The target was a carrier domain-containing protein from Nocardiopsaceae, possibly a single domain of a larger chain. Its site comprised helical surfaces and adjoining loops, and the binder was an antibody Fv.

Target sequence: MPSQNHLPSREEVSAWLAERVARHARLRPQDVEADRPLTDYGLDSVSVFVLCGEFEDRHRVQVEPTSVWEHPTVRTLTDLLMESVAARDTLPSGTSGGDL

Starting Fv: VH: QVQLQQPGAELVKPGASVRLSCKASGYTFTNYDIYWVRQRPGQGLQSIGGIIQRIDKINFNERFKTKATLTVDKSSSIAYLQLNSLTSEDSAVYYCTRTGPGESYTGFEYWGQGTLVTVSA VL: DIQMTQTTSSLSASLGDRVTISCRASQDINEYLNWYQQKPDGTVKLLIYYASNLQSGVSSRFSGSGSGTDYSLTIKNLEQEDIATYFCQQVYYSPDTFGGGTKLEIK

Predicted starting complex, target first:
Amino acid sequence: MPSQNHLPSREEVSAWLAERVARHARLRPQDVEADRPLTDYGLDSVSVFVLCGEFEDRHRVQVEPTSVWEHPTVRTLTDLLMESVAARDTLPSGTSGGDL
Amino acid sequence: QVQLQQPGAELVKPGASVRLSCKASGYTFTNYDIYWVRQRPGQGLQSIGGIIQRIDKINFNERFKTKATLTVDKSSSIAYLQLNSLTSEDSAVYYCTRTGPGESYTGFEYWGQGTLVTVSA
Amino acid sequence: DIQMTQTTSSLSASLGDRVTISCRASQDINEYLNWYQQKPDGTVKLLIYYASNLQSGVSSRFSGSGSGTDYSLTIKNLEQEDIATYFCQQVYYSPDTFGGGTKLEIK
Repeated sequence: MPSQNHLPSREEVSAWLAERVARHARLRPQDVEADRPLTDYGLDSVSVFVLCGEFEDRHRVQVEPTSVWEHPTVRTLTDLLMESVAARDTLPSGTSGGDL
Repeated sequence: QVQLQQPGAELVKPGASVRLSCKASGYTFTNYDIYWVRQRPGQGLQSIGGIIQRIDKINFNERFKTKATLTVDKSSSIAYLQLNSLTSEDSAVYYCTRTGPGESYTGFEYWGQGTLVTVSA
Repeated sequence: DIQMTQTTSSLSASLGDRVTISCRASQDINEYLNWYQQKPDGTVKLLIYYASNLQSGVSSRFSGSGSGTDYSLTIKNLEQEDIATYFCQQVYYSPDTFGGGTKLEIK
């Protein structure tokens, strides 16, 4: 079936992030550690910002701009992205994800 | 030409340990990761884990974290798999592998010939 | 762990046939699936990576397809050298896992 209005689970978001990090580093997604700083994989703040934009487009949500954390990880970035999913889940929307 | 050389066989007694070697040649050893795969007699392939040399990480299948130890000797281009407290359940062929370069980086492109470990009294 | 299921454990076919080997993942693995050939002497060869990409030096008689949880390997114009066991592998979730294998025999 074509897609439904499916909101991603935490596991799905974490896996998606790991895959994007792995693609950048030319690693298998299963080799990406959730608690390792993304800079160890060669990602900088611009790369993280781009990943957030990709997530926004994919799920029709708005990810609140924040300062780049010192040493963001898949885990901490998953937490941030899941906040935007939760915000969409609590607001009615006909065409795009809600911003709180 | 990329080669991963492994000894053909090891015969060991229950309760002992064994250290399996994988000699790499034909490429810059530290630029690539080494993985290990087990195959019990008549069964399929099972990943043990690997050493992700680019970030100095050991990535284990949790099932093997206490059974196996992964190390490398960078100066000699040798990867090692040490198996501890061997039982008959550890009798298998053990392969070392490396991922491909370029776009094939998700697959195990290069395989050693495998070492047959036989655990018997 | 992600379970990879190859429901057909063995297949028998004739030279020149086309066969399809199936592999199902217990979760969506986003096409991070590889196919391997293991010859009877134990030699293992990567055939397909990332679901559908043919590995360099592998015959174009092999092709891979699929997405989500359902994947397949197709071998056309079977040759005697295709006698082997074929394994799928997912590398999306840790730990990476293999299917149980499909043994191909030529009649």

The site ran from A15 to Y41 and included a loop at R26, L27 and R28, followed by helical P29, Q30 and D31. Numbering is sequential along each chain. Binder residues are marked VH or VL, and unmarked residues belong to the target. All structures and outcomes came from a predictive model and may differ from real binding. Each trial mutated the best design so far, the incumbent, and was compared with it.

Trial 1 introduced VH T99S in CDR-H3, where the threonine grazed R28. Tighter binding was predicted, and the variant became the incumbent. The serine also made little contact, but R28 switched its salt bridge from VL D96 to VH D33 and left VH F108, while VH P101 packed against R26. Removing a methyl group may have allowed this rearrangement.

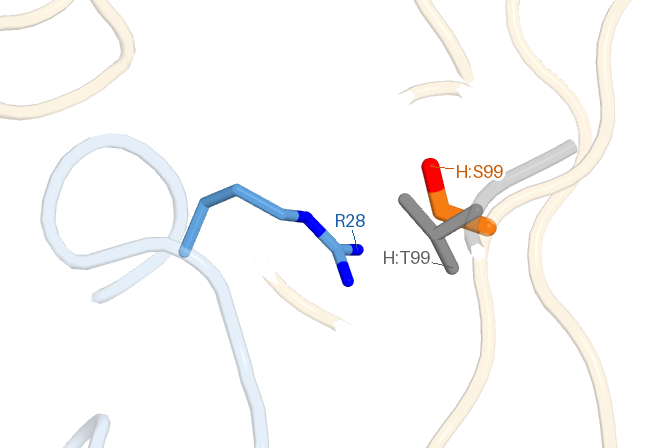
VH T99S beside R28, with the old side chain in gray, the new one in orange and target residues in blue. Each close-up shows one of several predicted models, with close polar atoms joined by dashes; only those that persist from model to model count as bonds in the text.

Trial 2 combined VH E103R/Y105F with VL P95I. VH E103 and VL P95 brushed R26 and Q30, respectively, while VH Y105 packed against R26 and L27 and hydrogen-bonded through its backbone to R28. Predicted binding was far weaker than the incumbent's. No reliable pose emerged, leaving the cause open, although an arginine near R26 could have been repelled.

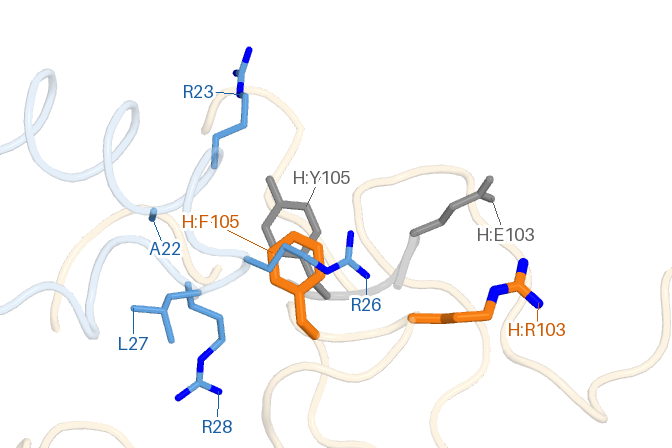
VH E103R/Y105F with A22, R23, R26, L27 and R28.

Trial 3 paired VH K57R with VL Y92M. The CDR-H2 lysine lay against E33 and hydrogen-bonded to the D31 backbone, and the CDR-L3 tyrosine covered A15, E19 and P29. Incorporating both boosted predicted affinity, giving a new incumbent. Both replacements kept those contacts, and the arginine added a salt bridge to E33, though VH N59 lost a hydrogen bond to Q30. The bridge plausibly helped, but neither mutation was tested alone.

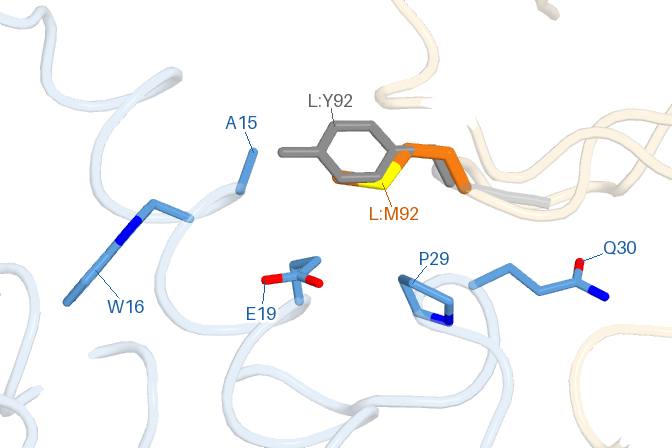
VL Y92M with A15, W16, E19, P29 and Q30.

Trial 4 made VL P95D, replacing the proline at the edge of Q30. The model gave looser binding. The aspartate remained peripheral, but R28 returned from VH D33 to VL D96, and VH N59 lost its bond to the Q30 backbone. The rigid proline may have mattered by shaping CDR-L3.

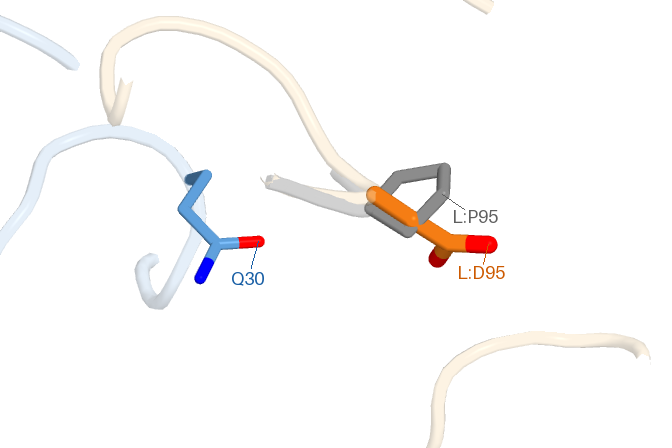
VL P95D beside Q30.

Trial 5 tested VL D96Q, where the aspartate packed against Q30 and hydrogen-bonded to it through side chain and backbone. Binding was computed to be much weaker than the incumbent's. Glutamine kept only the packing, and VH R57 lost its bond to D31 and approached the like-charged R36. A short, acidic hydrogen-bond acceptor apparently suited Q30 better than a longer amide.

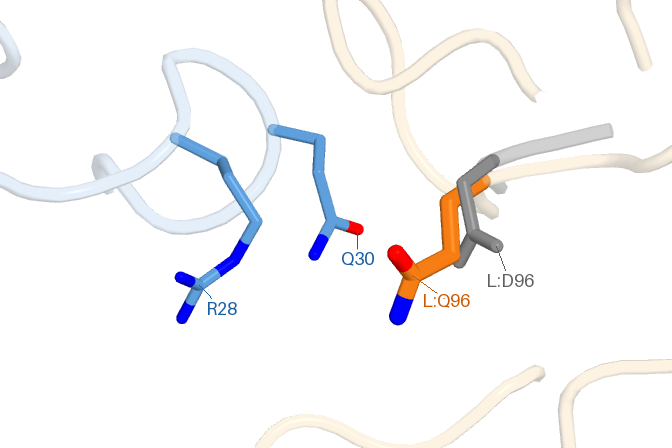
VL D96Q with R28 and Q30.

Trial 6 combined VH I55F/R57Y with VL V91T. VH I55 packed against R36 and Y41, VH R57 engaged D31 and E33, and VL V91 touched R28 and shared a backbone hydrogen bond with Q30. The mutations raised predicted affinity and were all carried forward. The phenylalanine additionally reached L27, the tyrosine packed against D31 and E33 without a salt bridge, and the threonine preserved the valine's contacts. VH Y35 gained a hydrogen bond to Q30 and packing on D31. Broader aromatic packing may have outweighed the lost bridge, though individual contributions were unresolved.

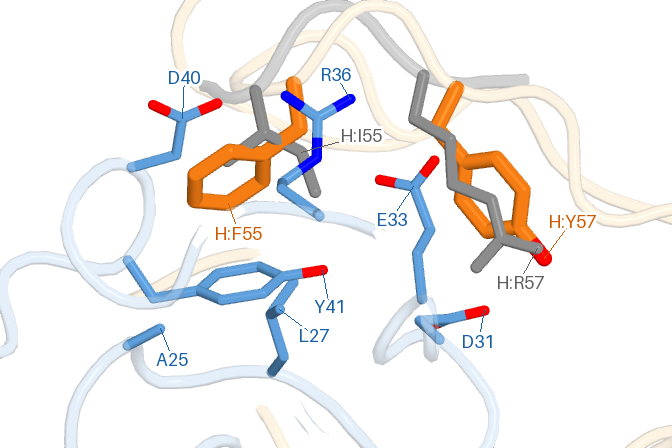
VH I55F/R57Y with A25, L27, D31, E33, R36, D40 and Y41.

Trial 7 introduced VH R54D at a CDR-H2 arginine that hydrogen-bonded to the backbone of A25 and R26 but lay near the like-charged R28. Far looser binding was predicted. The aspartate made no stable contact, and the salt bridge from VH D33 to R28 disappeared. Long reach and hydrogen-bond donation seemed to matter more than relieving repulsion.

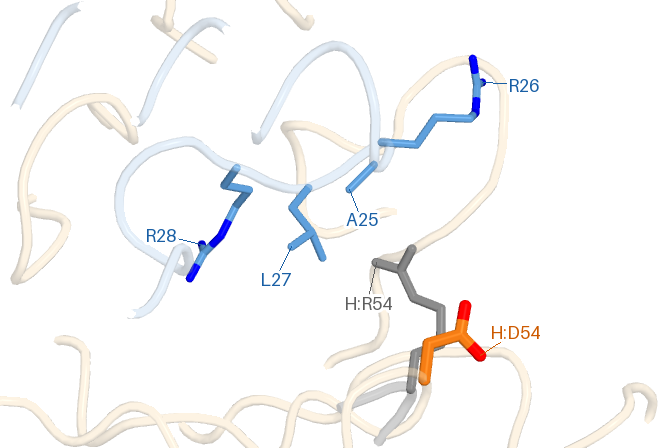
VH R54D with A25, R26, L27 and R28.

Trial 8 assessed VH Y57H/E103V, where the tyrosine rested on D31 and E33 and the glutamate skimmed R26. Modelled binding was on par with that of the incumbent, which was retained. Histidine packed against and hydrogen-bonded to E33, valine stayed marginal, and VH G102 lost its backbone bond to R26. Gains and losses may have cancelled.

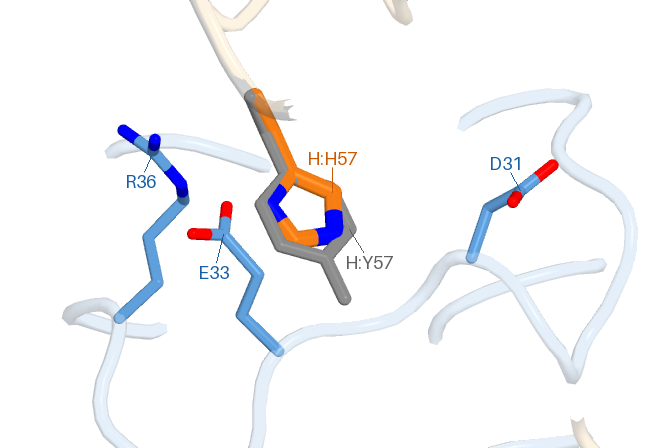
VH Y57H with D31, E33 and R36.

Trial 9 joined VH R54L/Y57R to VL Y32I. VH R54 bonded to the A25 and R26 backbone, VH Y57 covered D31 and E33, and VL Y32 in CDR-L1 packed against E19 and P29 and hydrogen-bonded to E19. The combination sharply reduced predicted affinity. No dependable pose was obtained. Since VH R57 had been accommodated earlier, the other mutations, both removing hydrogen-bond donors, were likelier causes.

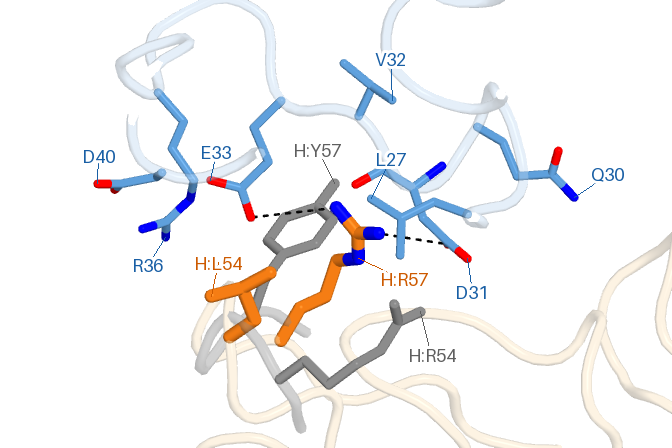
VH R54L/Y57R with L27, Q30, D31, V32, E33, R36 and D40.

Trial 10 made VH Y57L/Y105F, replacing the tyrosines that lay against D31 and E33 and against R26 and L27, respectively. Looser binding was expected from the model. Phenylalanine kept its predecessor's contacts and added R23, but leucine moved to R36 and Y41, while VH F55 lost packing on R36 and VH Y35 lost contacts with Q30 and D31. Leucine probably suited the acidic patch poorly, though it was not tested alone.

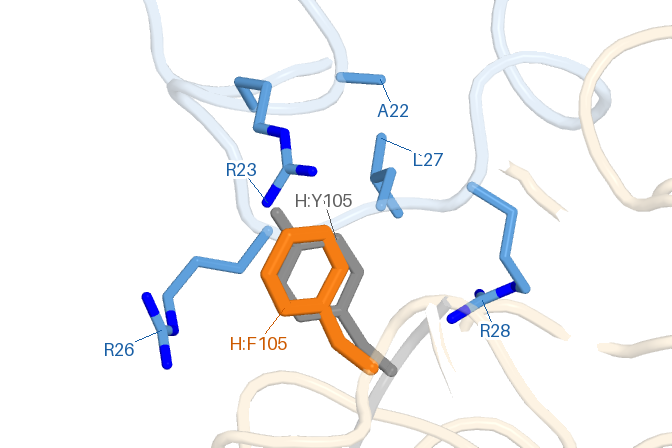
VH Y105F with A22, R23, R26, L27 and R28.

Trial 11 paired VH I52T with VL D96R. The isoleucine packed against D31, and the aspartate hydrogen-bonded to Q30. Predicted binding was far below the incumbent's. The model could not place the variant with confidence. Loss of the aspartate, as in trial 5, and a new positive charge near R28 were plausible causes, but VH I52T could also have contributed.

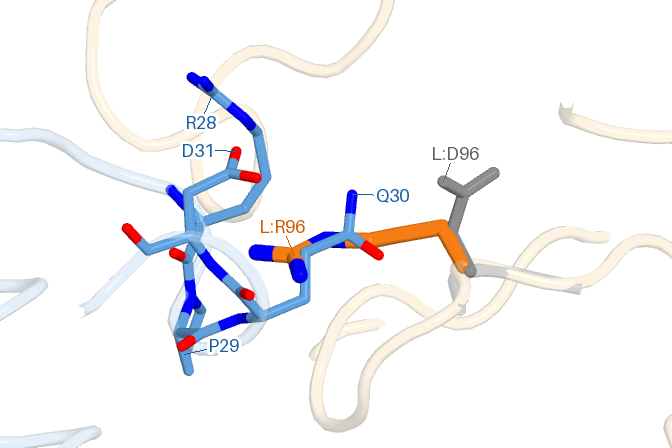
VL D96R, laid onto the earlier design's pose, with R28, P29, Q30 and D31.

Trial 12 tested VH Y35A/G102K. The CDR-H1 tyrosine hydrogen-bonded to Q30 and D31, and the glycine backbone bonded to R26. These mutations lowered predicted affinity. Alanine made no lasting contact, and lysine only grazed R26. Either loss could have accounted for the decline, since alanine lacks tyrosine's reach and lysine shares the charge of R26.

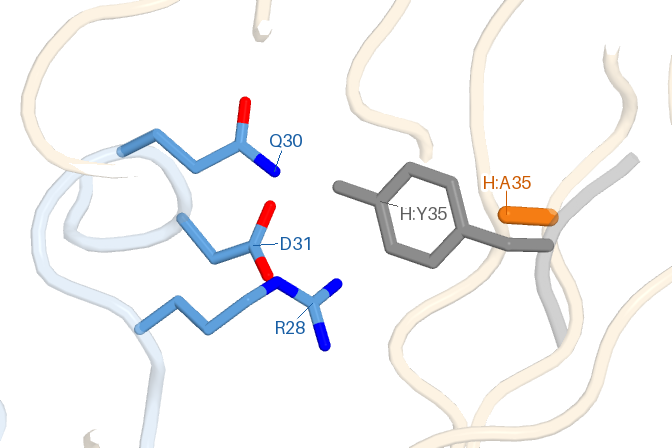
VH Y35A with R28, Q30 and D31.

Trial 13 combined VH G107R with VL Y32W. The glycine lay at the margin of R28, and the tyrosine engaged E19 and P29. Much looser binding was predicted. Tryptophan reproduced the tyrosine's contacts, but the arginine found no stable partner, the pose shifted, and R28 lost its bonds to VH D33 and VH S99. Added bulk and positive charge near R28 were the likelier explanation.

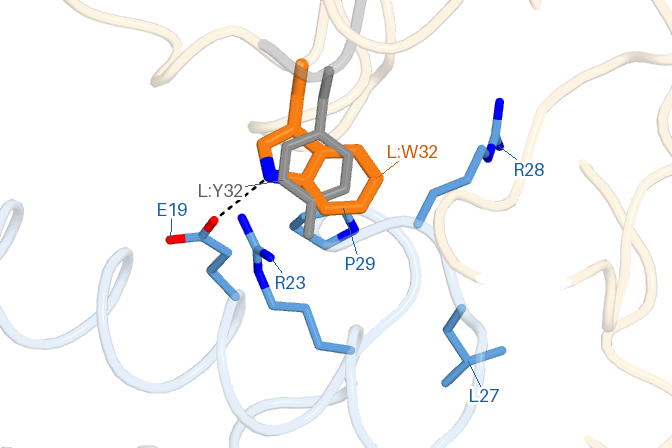
VL Y32W with E19, R23, L27, R28 and P29.

Trial 14 assessed VL P95K, again replacing the proline that brushed Q30. Computed binding was far weaker than the incumbent's. Lysine made no persistent contact, the Fv shifted, and the bonds from VH D33 to R28 and VH Y35 to Q30 were lost. That both charges fared poorly here suggested a structural role for proline.

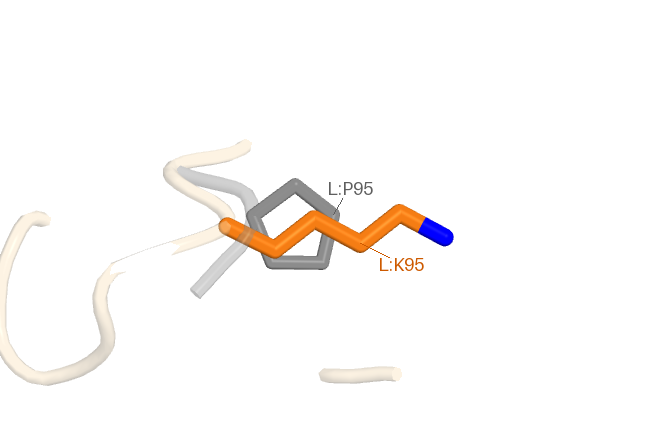
VL P95K, with the old binder laid onto the new pose and no target residue close enough to draw.

Trial 15 combined VH G100Y with VL T91D/S94D. The glycine skirted R26 and R28, the threonine touched R28 and bonded to Q30 through its backbone, and the serine packed against Q30. Incorporating these greatly reduced predicted affinity. The tyrosine made no steady contact, VL D91 lost the backbone bond, and VL D94 kept its packing. R28 again switched from VH D33 to VL D96, perhaps drawn by the more acidic CDR-L3.

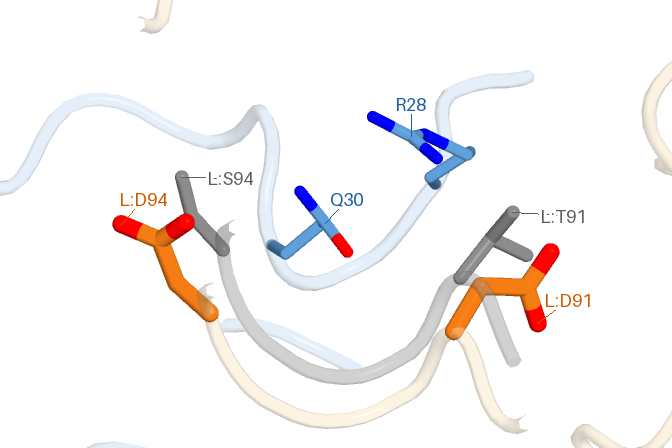
VL T91D/S94D with R28 and Q30.

Trial 16 introduced VH F108V and VL Y93L, where the phenylalanine grazed Q30 and the tyrosine packed against A15. The prediction was looser binding. Valine only brushed R28, leucine left A15 and barely reached Q30, and the salt bridge from VH D33 to R28 was lost. The smaller side chains may have supported the interface less well.

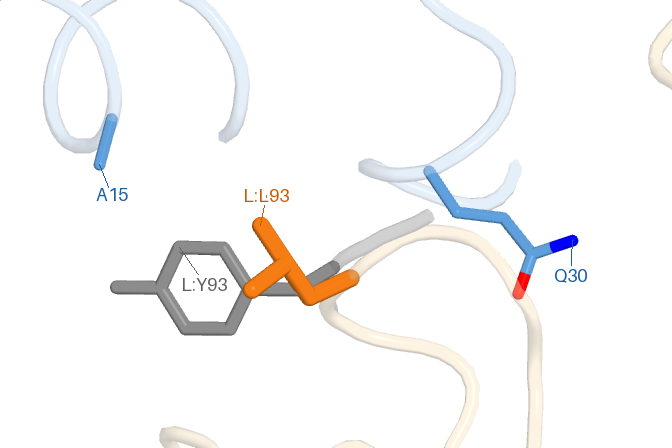
VL Y93L with A15 and Q30.

Trial 17 assessed VH N59H/P101Y/Y105E. The asparagine hydrogen-bonded to Q30 and D31, the proline packed against and bonded to R26, and the tyrosine contacted R26, L27 and R28. Predicted binding was weaker than the incumbent's. Histidine added hydrogen bonds to Q30 and E33, but VH Y101 scarcely met R26, VH E105 kept only packing on R26, and VH D33 lost R28 and approached the like-charged D31. These losses probably outweighed the histidine's gains.

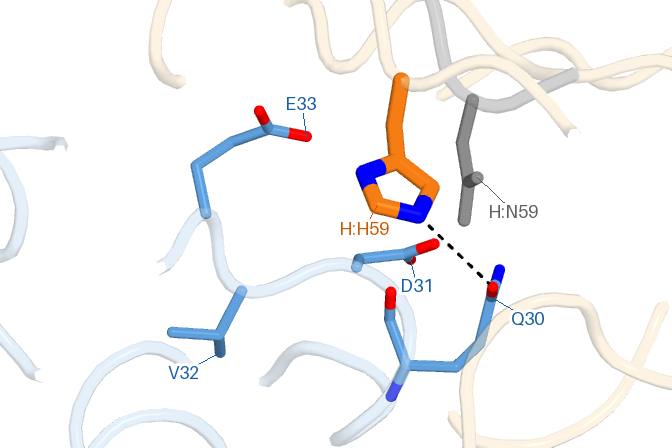
VH N59H with Q30, D31, V32 and E33.

The best design overall came from trial 6 and differed from the start by VH I55F/K57Y/T99S and VL V91T/Y92M. It had a confidently modelled interface and was predicted to bind far better than the starting Fv.

Final Fv: VH: QVQLQQPGAELVKPGASVRLSCKASGYTFTNYDIYWVRQRPGQGLQSIGGIIQRFDYINFNERFKTKATLTVDKSSSIAYLQLNSLTSEDSAVYYCTRSGPGESYTGFEYWGQGTLVTVSA VL: DIQMTQTTSSLSASLGDRVTISCRASQDINEYLNWYQQKPDGTVKLLIYYASNLQSGVSSRFSGSGSGTDYSLTIKNLEQEDIATYFCQQTMYSPDTFGGGTKLEIK

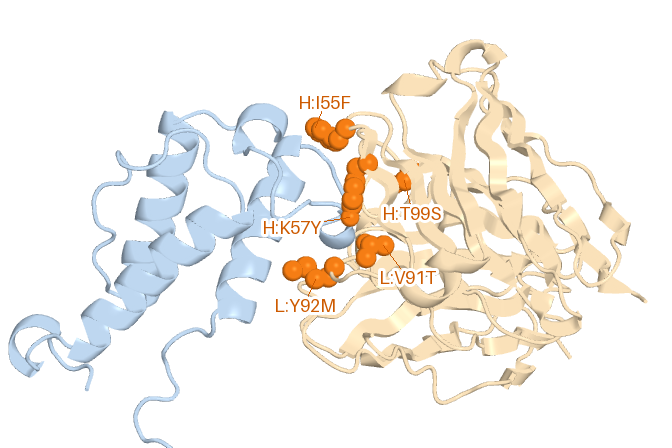
The final complex, with the target in pale blue, the binder in pale orange and side chains that differ from the start as orange spheres.

The predictions favored a binder organized around R28 and Q30. R28 was best served by an acidic partner at VH D33 and a small polar residue at VH S99, and Q30 by hydrogen bonds from VL D96, VH Y35 and the backbone at VL T91 and VL M92. The A25 and R26 backbone called for the long donor VH R54, while VH P101, VH G102 and VH Y105 held the R26 to R28 loop. Favored packing placed aromatic VH F55 against L27, R36 and Y41, a polar ring such as VH Y57 beside E33, and VL Y32, VL M92 and VL Y93 over the surface formed by A15, E19 and P29.

The predictions argued against replacing VH R54, VL P95 or VL D96. On the less certain evidence of combined mutations, they also disfavored bulky or basic residues at the CDR-H3 glycines, extra acids in CDR-L3, and shrinking VH Y35 or VL Y93.